# Nanobody design against a DUF2250 domain-containing protein

The target was a DUF2250 domain-containing protein from Desulfurococcales.

Target sequence: MPKAPTLDEVDIKILKAISEAEAEITCKEISEKTGINVRKIAAKMRKLTKMGLVERIEKGKYKITEEGKAKVS

Starting nanobody, numbered sequentially along the chain: QVQLVESGGGLVQSGDSLRLSCTASGRIADRYALGWYRQAPGKRRELVADIYNPRDIIYADSVKGRFTISRDNTKDTVYLQMNSLKPEDTAVYYCNALDVDTLEEYWGKGTQVTVSS

The predicted pose of the binder on its target:
């Protein structure tokens, strides 16, 4: 049976960091803000983007979506 | 596109040291996180070490204190110094580069490390 995607504590921490930026943010900047290893952030960003919680604006730059904001409000 | 070529593997005895090298086909400055993975027969591929910059380095618990990852961007090369090798370290070791902008990953073909008791 396929598992439904769920958000863990790391996912929430990343979403909060992106939301607090109030602008475009890079994986490098998220890593600096959260202390989370950049490779782990990359894996989570793939998941969060597929879920529609984060939007890739251009190469390397991400922005939180309205759905993503709802998850951390 | 990035091509990665590993070298330095071989057969050694328990307690020996080996140094793995992985050279990239292009400039790999701070755009890439570089890592070493390994896969033993019948096991899943596992992260051994990752380096993005000097303050963003991770090691698997099983290799902490014995292995050291480093990178030389002037040579487009990442190294894995493996000290105090154990038979449990026997695996194919793979180099990996993660483009932190595009999130694309690139893999080397692997190099065999065999540690006899």
């Amino acid at each position: 049976m396929p598992k439904a995607p769920t958000l863990d504590e790391v996912d929430i921490k990343i979403l909060k960091a992106i939301s607090e930026a109030e602008a475009e943010i890079t994986c490098k900047e998220i890593s600096e803000k959260t202390g989370i290893n950049v490779r782990k952030i990359a894996a989570k960003m793939r998941k969060l983007t597929k879920m529609g919680l984060v939007e890739r604006i251009e190469k390397g730059k991400y922005k939180i979506t309205e759905e993503g904001k709802a998850k951390v409000s | 596109q990035v091509q990665l070529v590993e070298s330095g593997g071989g057969l050694v005895q328990s307690g020996d040291s080996l140094r793995l090298s992985c050279t990239a086909s292009g400039r790999i400055a701070d755009r890439y996180a570089l890592g070493w993975y390994r896969q033993a027969p019948g096991k899943r591929r596992e992260l051994v070490a990752d380096i993005y910059n000097p303050r963003d380095i991770i090691y698997a618990d099983s290799v902490k204190g014995r292995f050291t990852i480093s990178r030389d961007n002037t040579k487009d090369t990442v190294y894995l110094q493996m000290n105090s090798l154990k038979p449990e370290d026997t695996a194919v070791y793979y180099c990996n580069a993660l483009d932190v902008d595009t999130l694309e990953e690139y893999w080397g073909k692997g190099t065999q490390v065999t540690v006899s008791s």

All structures and binding outcomes here were computed, and none came from an assay.

## 1. P54S and I58E

With P54S and I58E in place, predicted binding was about the same as for the starting design, which remained the template. In CDR2, neither proline nor serine at 54 held a lasting contact. E58 lay against the target's loop residue N37, as isoleucine had, so the added charge found no new partner.

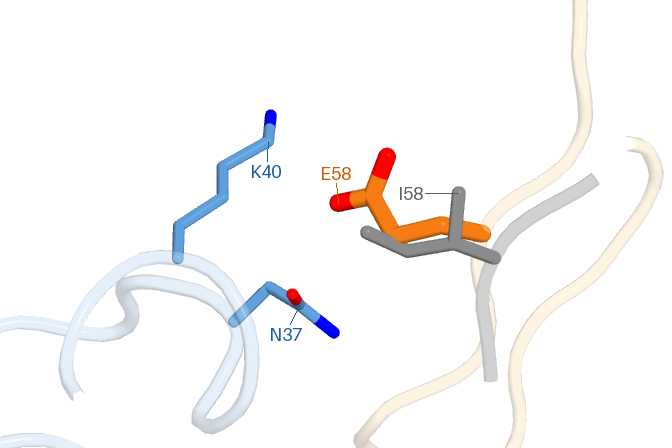
I58E beside target N37 and K40, with the old side chain gray, the new one orange and target residues blue. Each close-up shows one of several predicted models, with close polar atoms joined by dashes; only those that persist from model to model count as bonds in the text.

## 2. D50K and V100H

Against the target, the D50K and V100H variant was predicted to perform far worse than the template and was dropped. No reliable binding arrangement emerged. In the template, D50 of CDR2 formed a salt bridge with target R39 and a hydrogen bond with N37, while V100 of CDR3 rested on target V38. Lysine probably brought repulsion near the arginine, although the larger, more polar histidine may also have fitted poorly.

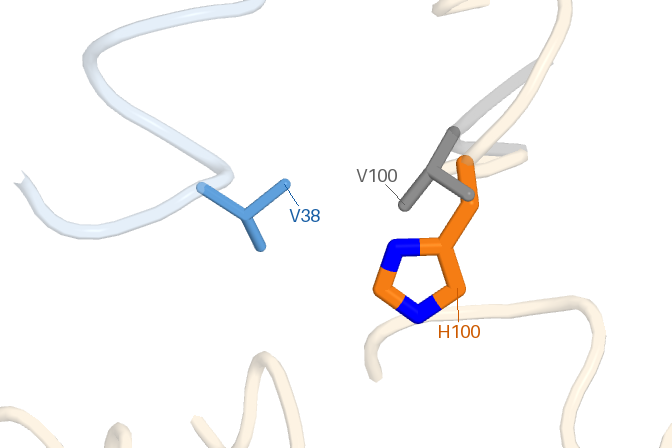
V100H beside target V38, overlaid on the template's pose.

## 3. L34I and I58L

The computed effect of L34I and I58L was favorable for binding, and this variant became the template. CDR1 position 34 only grazed target R39 with either side chain. L58 kept the contact with target N37 and also reached K40. Elsewhere, binder L47 settled against R39, the N96 backbone hydrogen-bonded to it, and binder R31 no longer sat near the like charge of target K59, though D101 lost its packing there. Better enclosure of R39 may have helped, but neither replacement could be credited alone.

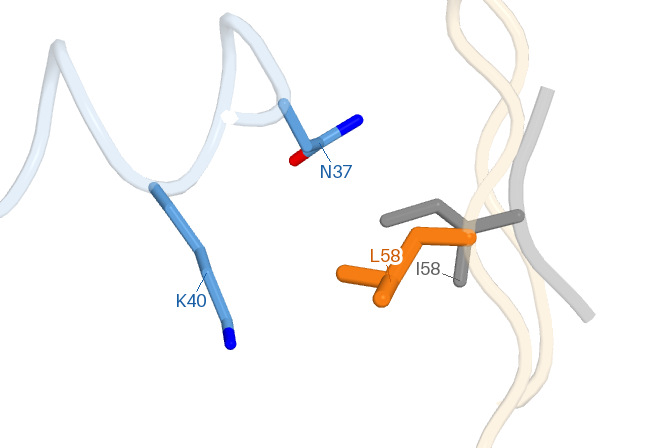
I58L beside target N37 and K40.

## 4. L98F and E105D

Carrying L98F and E105D in CDR3, the binder was greatly impaired in predicted binding relative to the template, which was kept. The variant could not be placed with confidence. L98 had lain against target R39, and E105 had formed salt bridges with R39 and R46. Phenylalanine may have crowded R39, while aspartate kept the charge but shortened its reach.

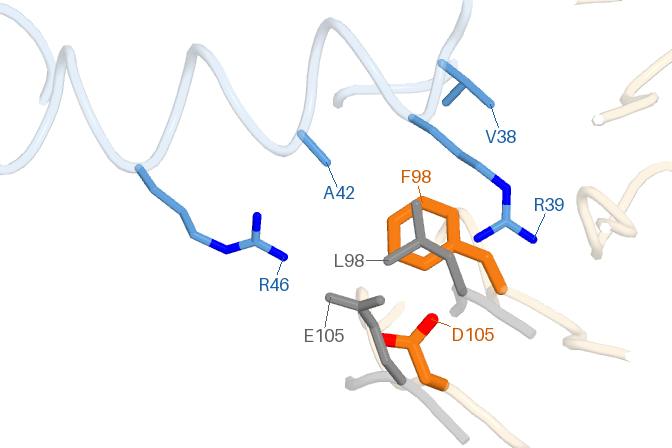
L98F and E105D with target V38, R39, A42 and R46.

## 5. D101K and E105Y

Following D101K and E105Y, the target was predicted to be bound better than by the template, so both were carried forward. CDR3 position 101 kept its backbone hydrogen bond to the backbone of target G60, an interaction that needs no particular side-chain charge. Y105 gave up the salt bridges and instead lay against target R46 and hydrogen-bonded to it, as a tyrosine's ring and hydroxyl allow. Binder L58 lost touch with K40. The source of the gain was not isolated.

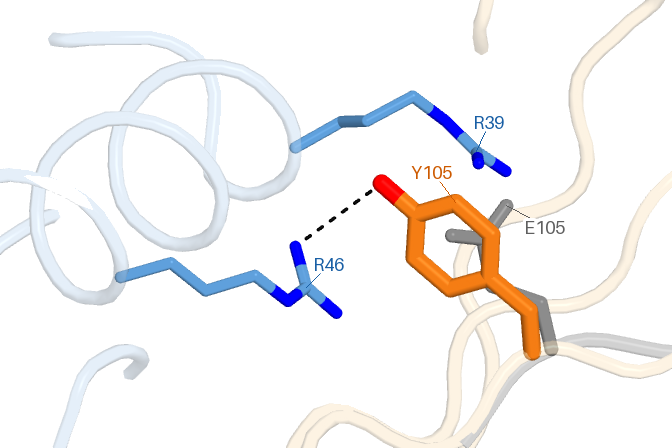
E105Y beside target R39 and R46.

## 6. G35Y and L58Q

With G35Y and L58Q in place, predicted binding was far weaker than for the template, and both were discarded. The model found no dependable pose. G35 of CDR1 had sat at the edge of target R39, and L58 against N37. Since a polar residue at 58 had been tolerated in variant 1, crowding by the tyrosine was the likelier explanation.

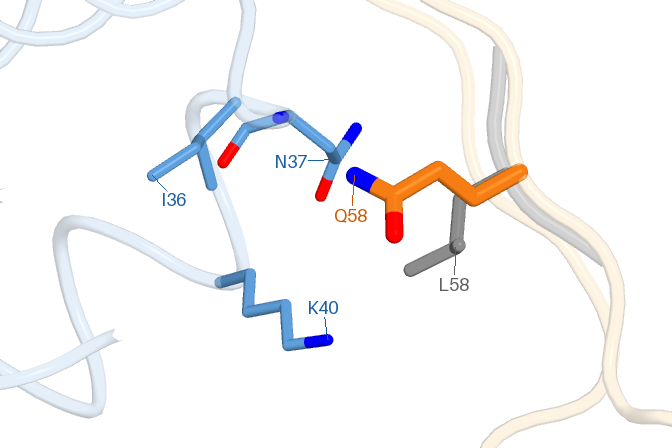
L58Q with target I36, N37 and K40, overlaid on the template's pose.

## 7. D56N and L58E

The D56N and L58E variant performed worse than the template in the prediction and was set aside. In CDR2, D56 had hydrogen-bonded to target N37 and the V38 backbone. N56 kept those bonds and added another to S31, but no longer packed against N37. E58 still touched N37. These small shifts did not clearly explain the decline.

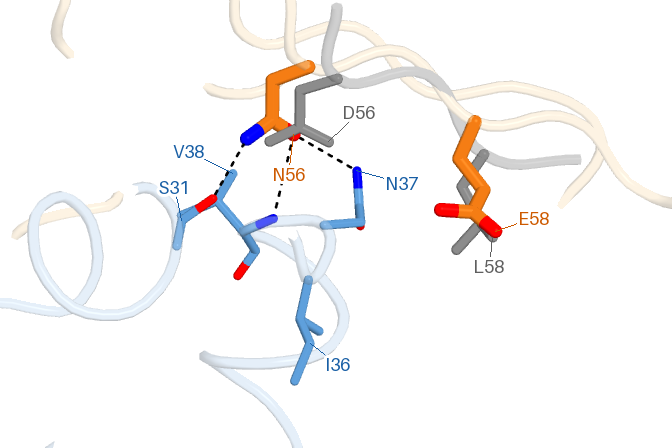
D56N and L58E with target S31, I36, N37 and V38.

## 8. D56E and A97G

The predicted effect of D56E and A97G was strongly unfavorable, so the template stood. E56 only brushed target N37 and lost the hydrogen bonds to N37 and V38. In CDR3, G97 lost alanine's marginal contact with target R39. With charge preserved at 56, the extra methylene seemed to misplace the carboxylate, though glycine may also have loosened CDR3.

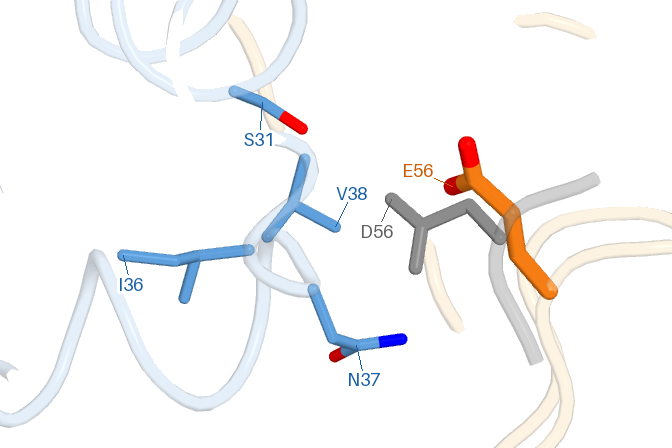
D56E with target S31, I36, N37 and V38.

## 9. I34Q and K101T

Carrying I34Q and K101T, the binder was predicted to bind less well than the template and was not kept. Q34 remained peripheral to target R39, while T101 retained the backbone bond to G60 and added packing on K59. Binder L58 regained K40, but N96 lost its backbone bond to R39, and L103 left target C27 and Y62 for R46. Position 34 usually points into a nanobody's core, so a polar side chain there may have disturbed the loops indirectly.

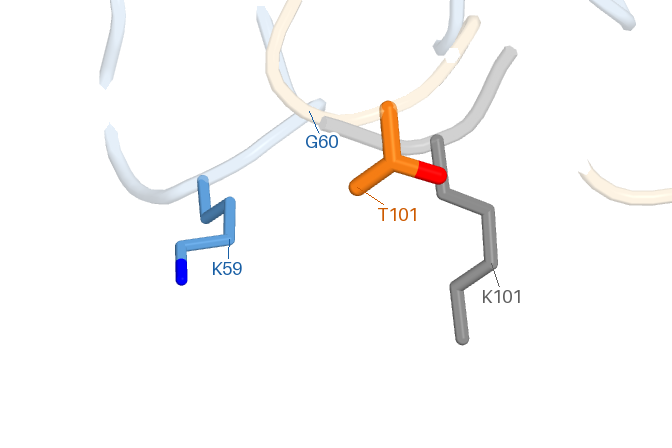
K101T beside target K59 and G60.

## 10. D50L and L103I

Following D50L and L103I, the target was expected to be bound far worse than by the template, which stayed. No convincing complex was obtained. Leucine could not supply D50's salt bridge to target R39 or its hydrogen bond to N37. In CDR3, L103 had nestled against target C27, A42 and Y62, where isoleucine's different branching might also have mattered. Together with variant 2, this suggested a need for the acid at 50.

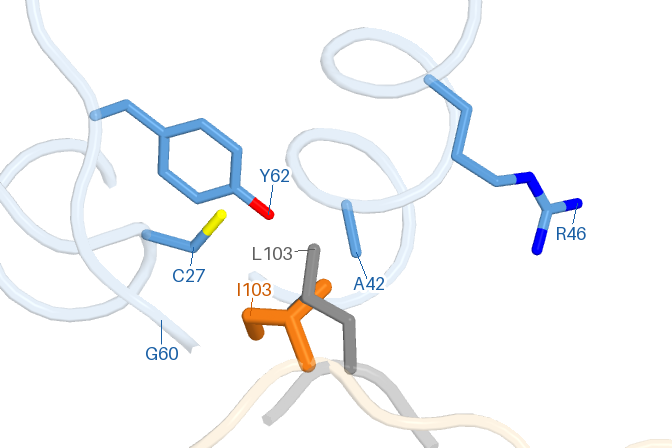
L103I with target C27, A42, R46, G60 and Y62.

## 11. Y52A and A97F

With Y52A and A97F in place, computed binding was much weaker than for the template, and neither was retained. The Y52 ring in CDR2 had covered target K28 and V38, whereas alanine scarcely reached V38. F97 remained marginal to R39 despite its size. Binder L98 also lost contact with target A42, and T102 with K59. Lost packing around both loops plausibly accounted for the result.

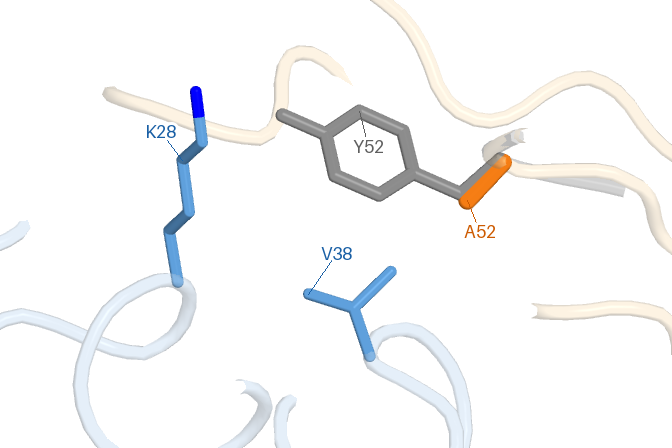
Y52A beside target K28 and V38.

## 12. D30N and D56N

Against the target, the D30N and D56N variant was predicted to perform on par with the template, which was left unchanged. CDR1 position 30 had no persistent contact either way. N56 preserved aspartate's interactions and added hydrogen bonds to target S31 and N37, while binder K101 lost its bond to G60. Position 56 therefore seemed to depend on length and hydrogen bonding more than charge. This made L58E the likelier liability in variant 7, although glutamate had been tolerated there in the starting design.

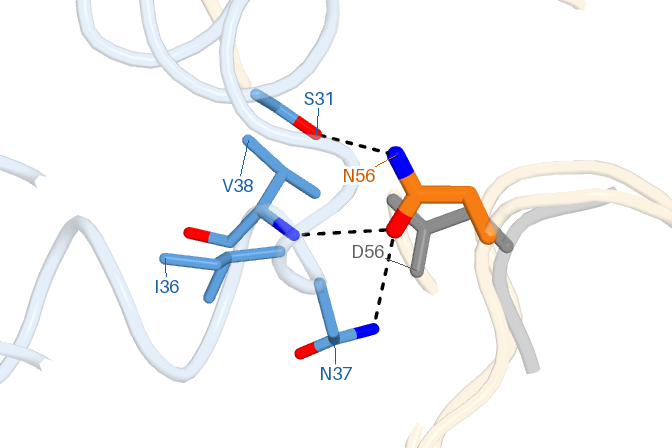
D56N with target S31, I36, N37 and V38.

## 13. Y52W and L98S

The computed effect of Y52W and L98S was highly unfavorable, and the template was retained. The variant had no trustworthy pose. Tryptophan may have been too broad for tyrosine's place on target K28 and V38, and serine lacked the nonpolar bulk that L98 had laid against R39 and A42. Either could have been responsible.

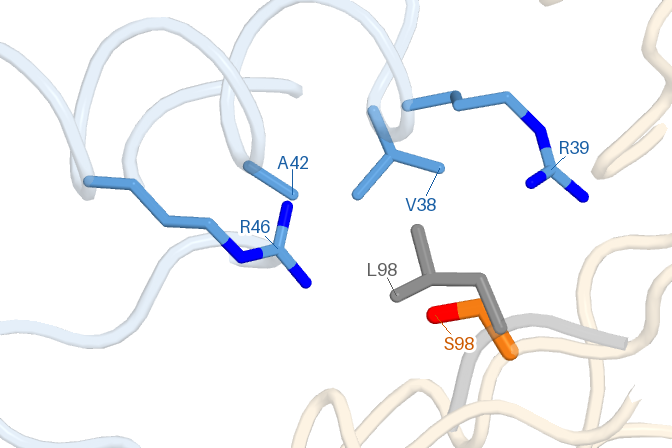
L98S with target V38, R39, A42 and R46, overlaid on the template's pose.

## 14. Y52I and L58V

Carrying Y52I and L58V, the binder fell far below the template in predicted binding and was rejected. Its placement on the target was again uncertain. Isoleucine offered no flat ring for target K28 and V38, and valine had less reach toward N37. Smaller, larger and aliphatic replacements at 52 had now all fared poorly, suggesting a specific tyrosine fit, though each came with a second change.

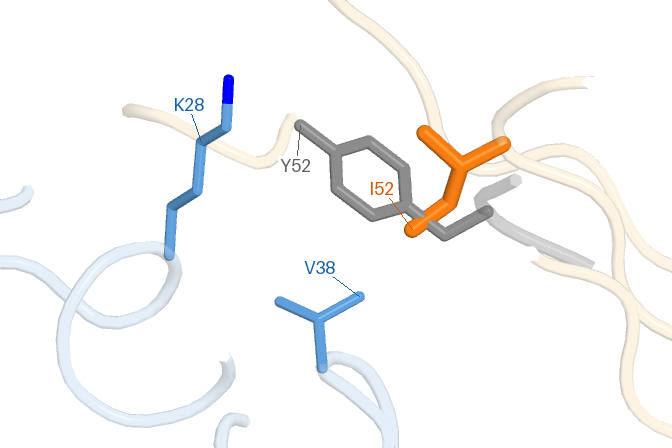
Y52I beside target K28 and V38.

## 15. L103D and Y105A

Following L103D and Y105A, the target was predicted to be bound better than by the template, and this variant replaced it. D103 gave up leucine's contacts with target C27, A42 and R46, but stayed against the strand residue Y62 and hydrogen-bonded to it. A105 lost tyrosine's hold on R46. CDR3 also rearranged its other contacts: T102 left K59 and took over the G60 backbone bond from K101, V100 reached target K28, and E104 met K59. This new seating apparently outweighed the losses, though the replacements were not tested separately.

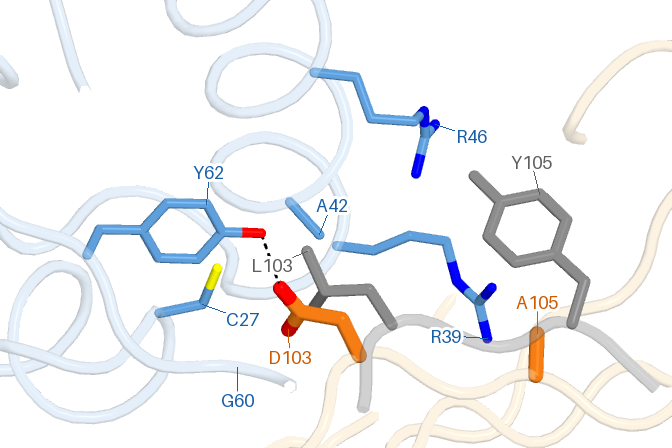
L103D and Y105A with target C27, R39, A42, R46, G60 and Y62.

## 16. D56Y and L98S

With D56Y and L98S in place, predicted binding was far weaker than for the template, which was kept. No binding mode was modelled with confidence. Tyrosine was probably too large to reproduce D56's hydrogen bonds to target N37 and V38, and serine again removed L98's cover from R39.

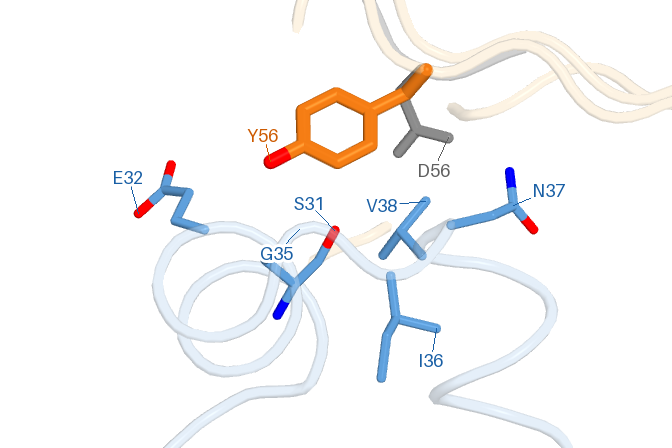
D56Y with target S31, E32, G35, I36, N37 and V38, overlaid on the template's pose.

## What the predictions favored

Variant 15 was the best overall, with a confidently modelled interface and predicted binding far better than at the start. Its net replacements were L34I, I58L, D101K, L103D and E105A.

Final sequence: QVQLVESGGGLVQSGDSLRLSCTASGRIADRYAIGWYRQAPGKRRELVADIYNPRDILYADSVKGRFTISRDNTKDTVYLQMNSLKPEDTAVYYCNALDVKTDEAYWGKGTQVTVSS

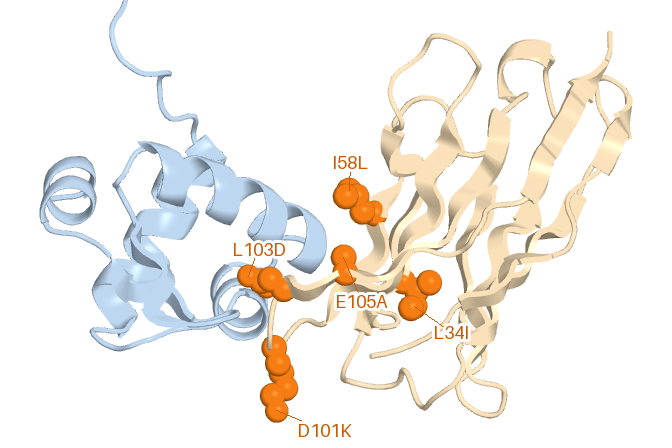
The final complex, with the target pale blue, the binder pale orange and side chains that differ from the start as orange spheres.

The interface centered on R39, in a target helix. The predictions favored an aspartate at binder position 50 to pair with it, hydrogen bonds from Y37, N96 and the A33 backbone, and nonpolar cover from L47 and L98. Around target N37 and V38, they favored a short hydrogen-bonding residue at 56, aspartate or asparagine, with leucine at 58. Target K28 and V38 suited the Y52 ring and the compact V100.

In CDR3, the best design used a backbone bond from T102 to target G60, a hydrogen bond from D103 to Y62, and a salt bridge from E104 to K59. Contact with target R46 was dispensable.

With the caution that every replacement came in a pair, the predictions argued against removing the acid at 50, replacing Y52 or L98, lengthening the side chain at 56, adding bulk at 35 or putting a polar residue at 34.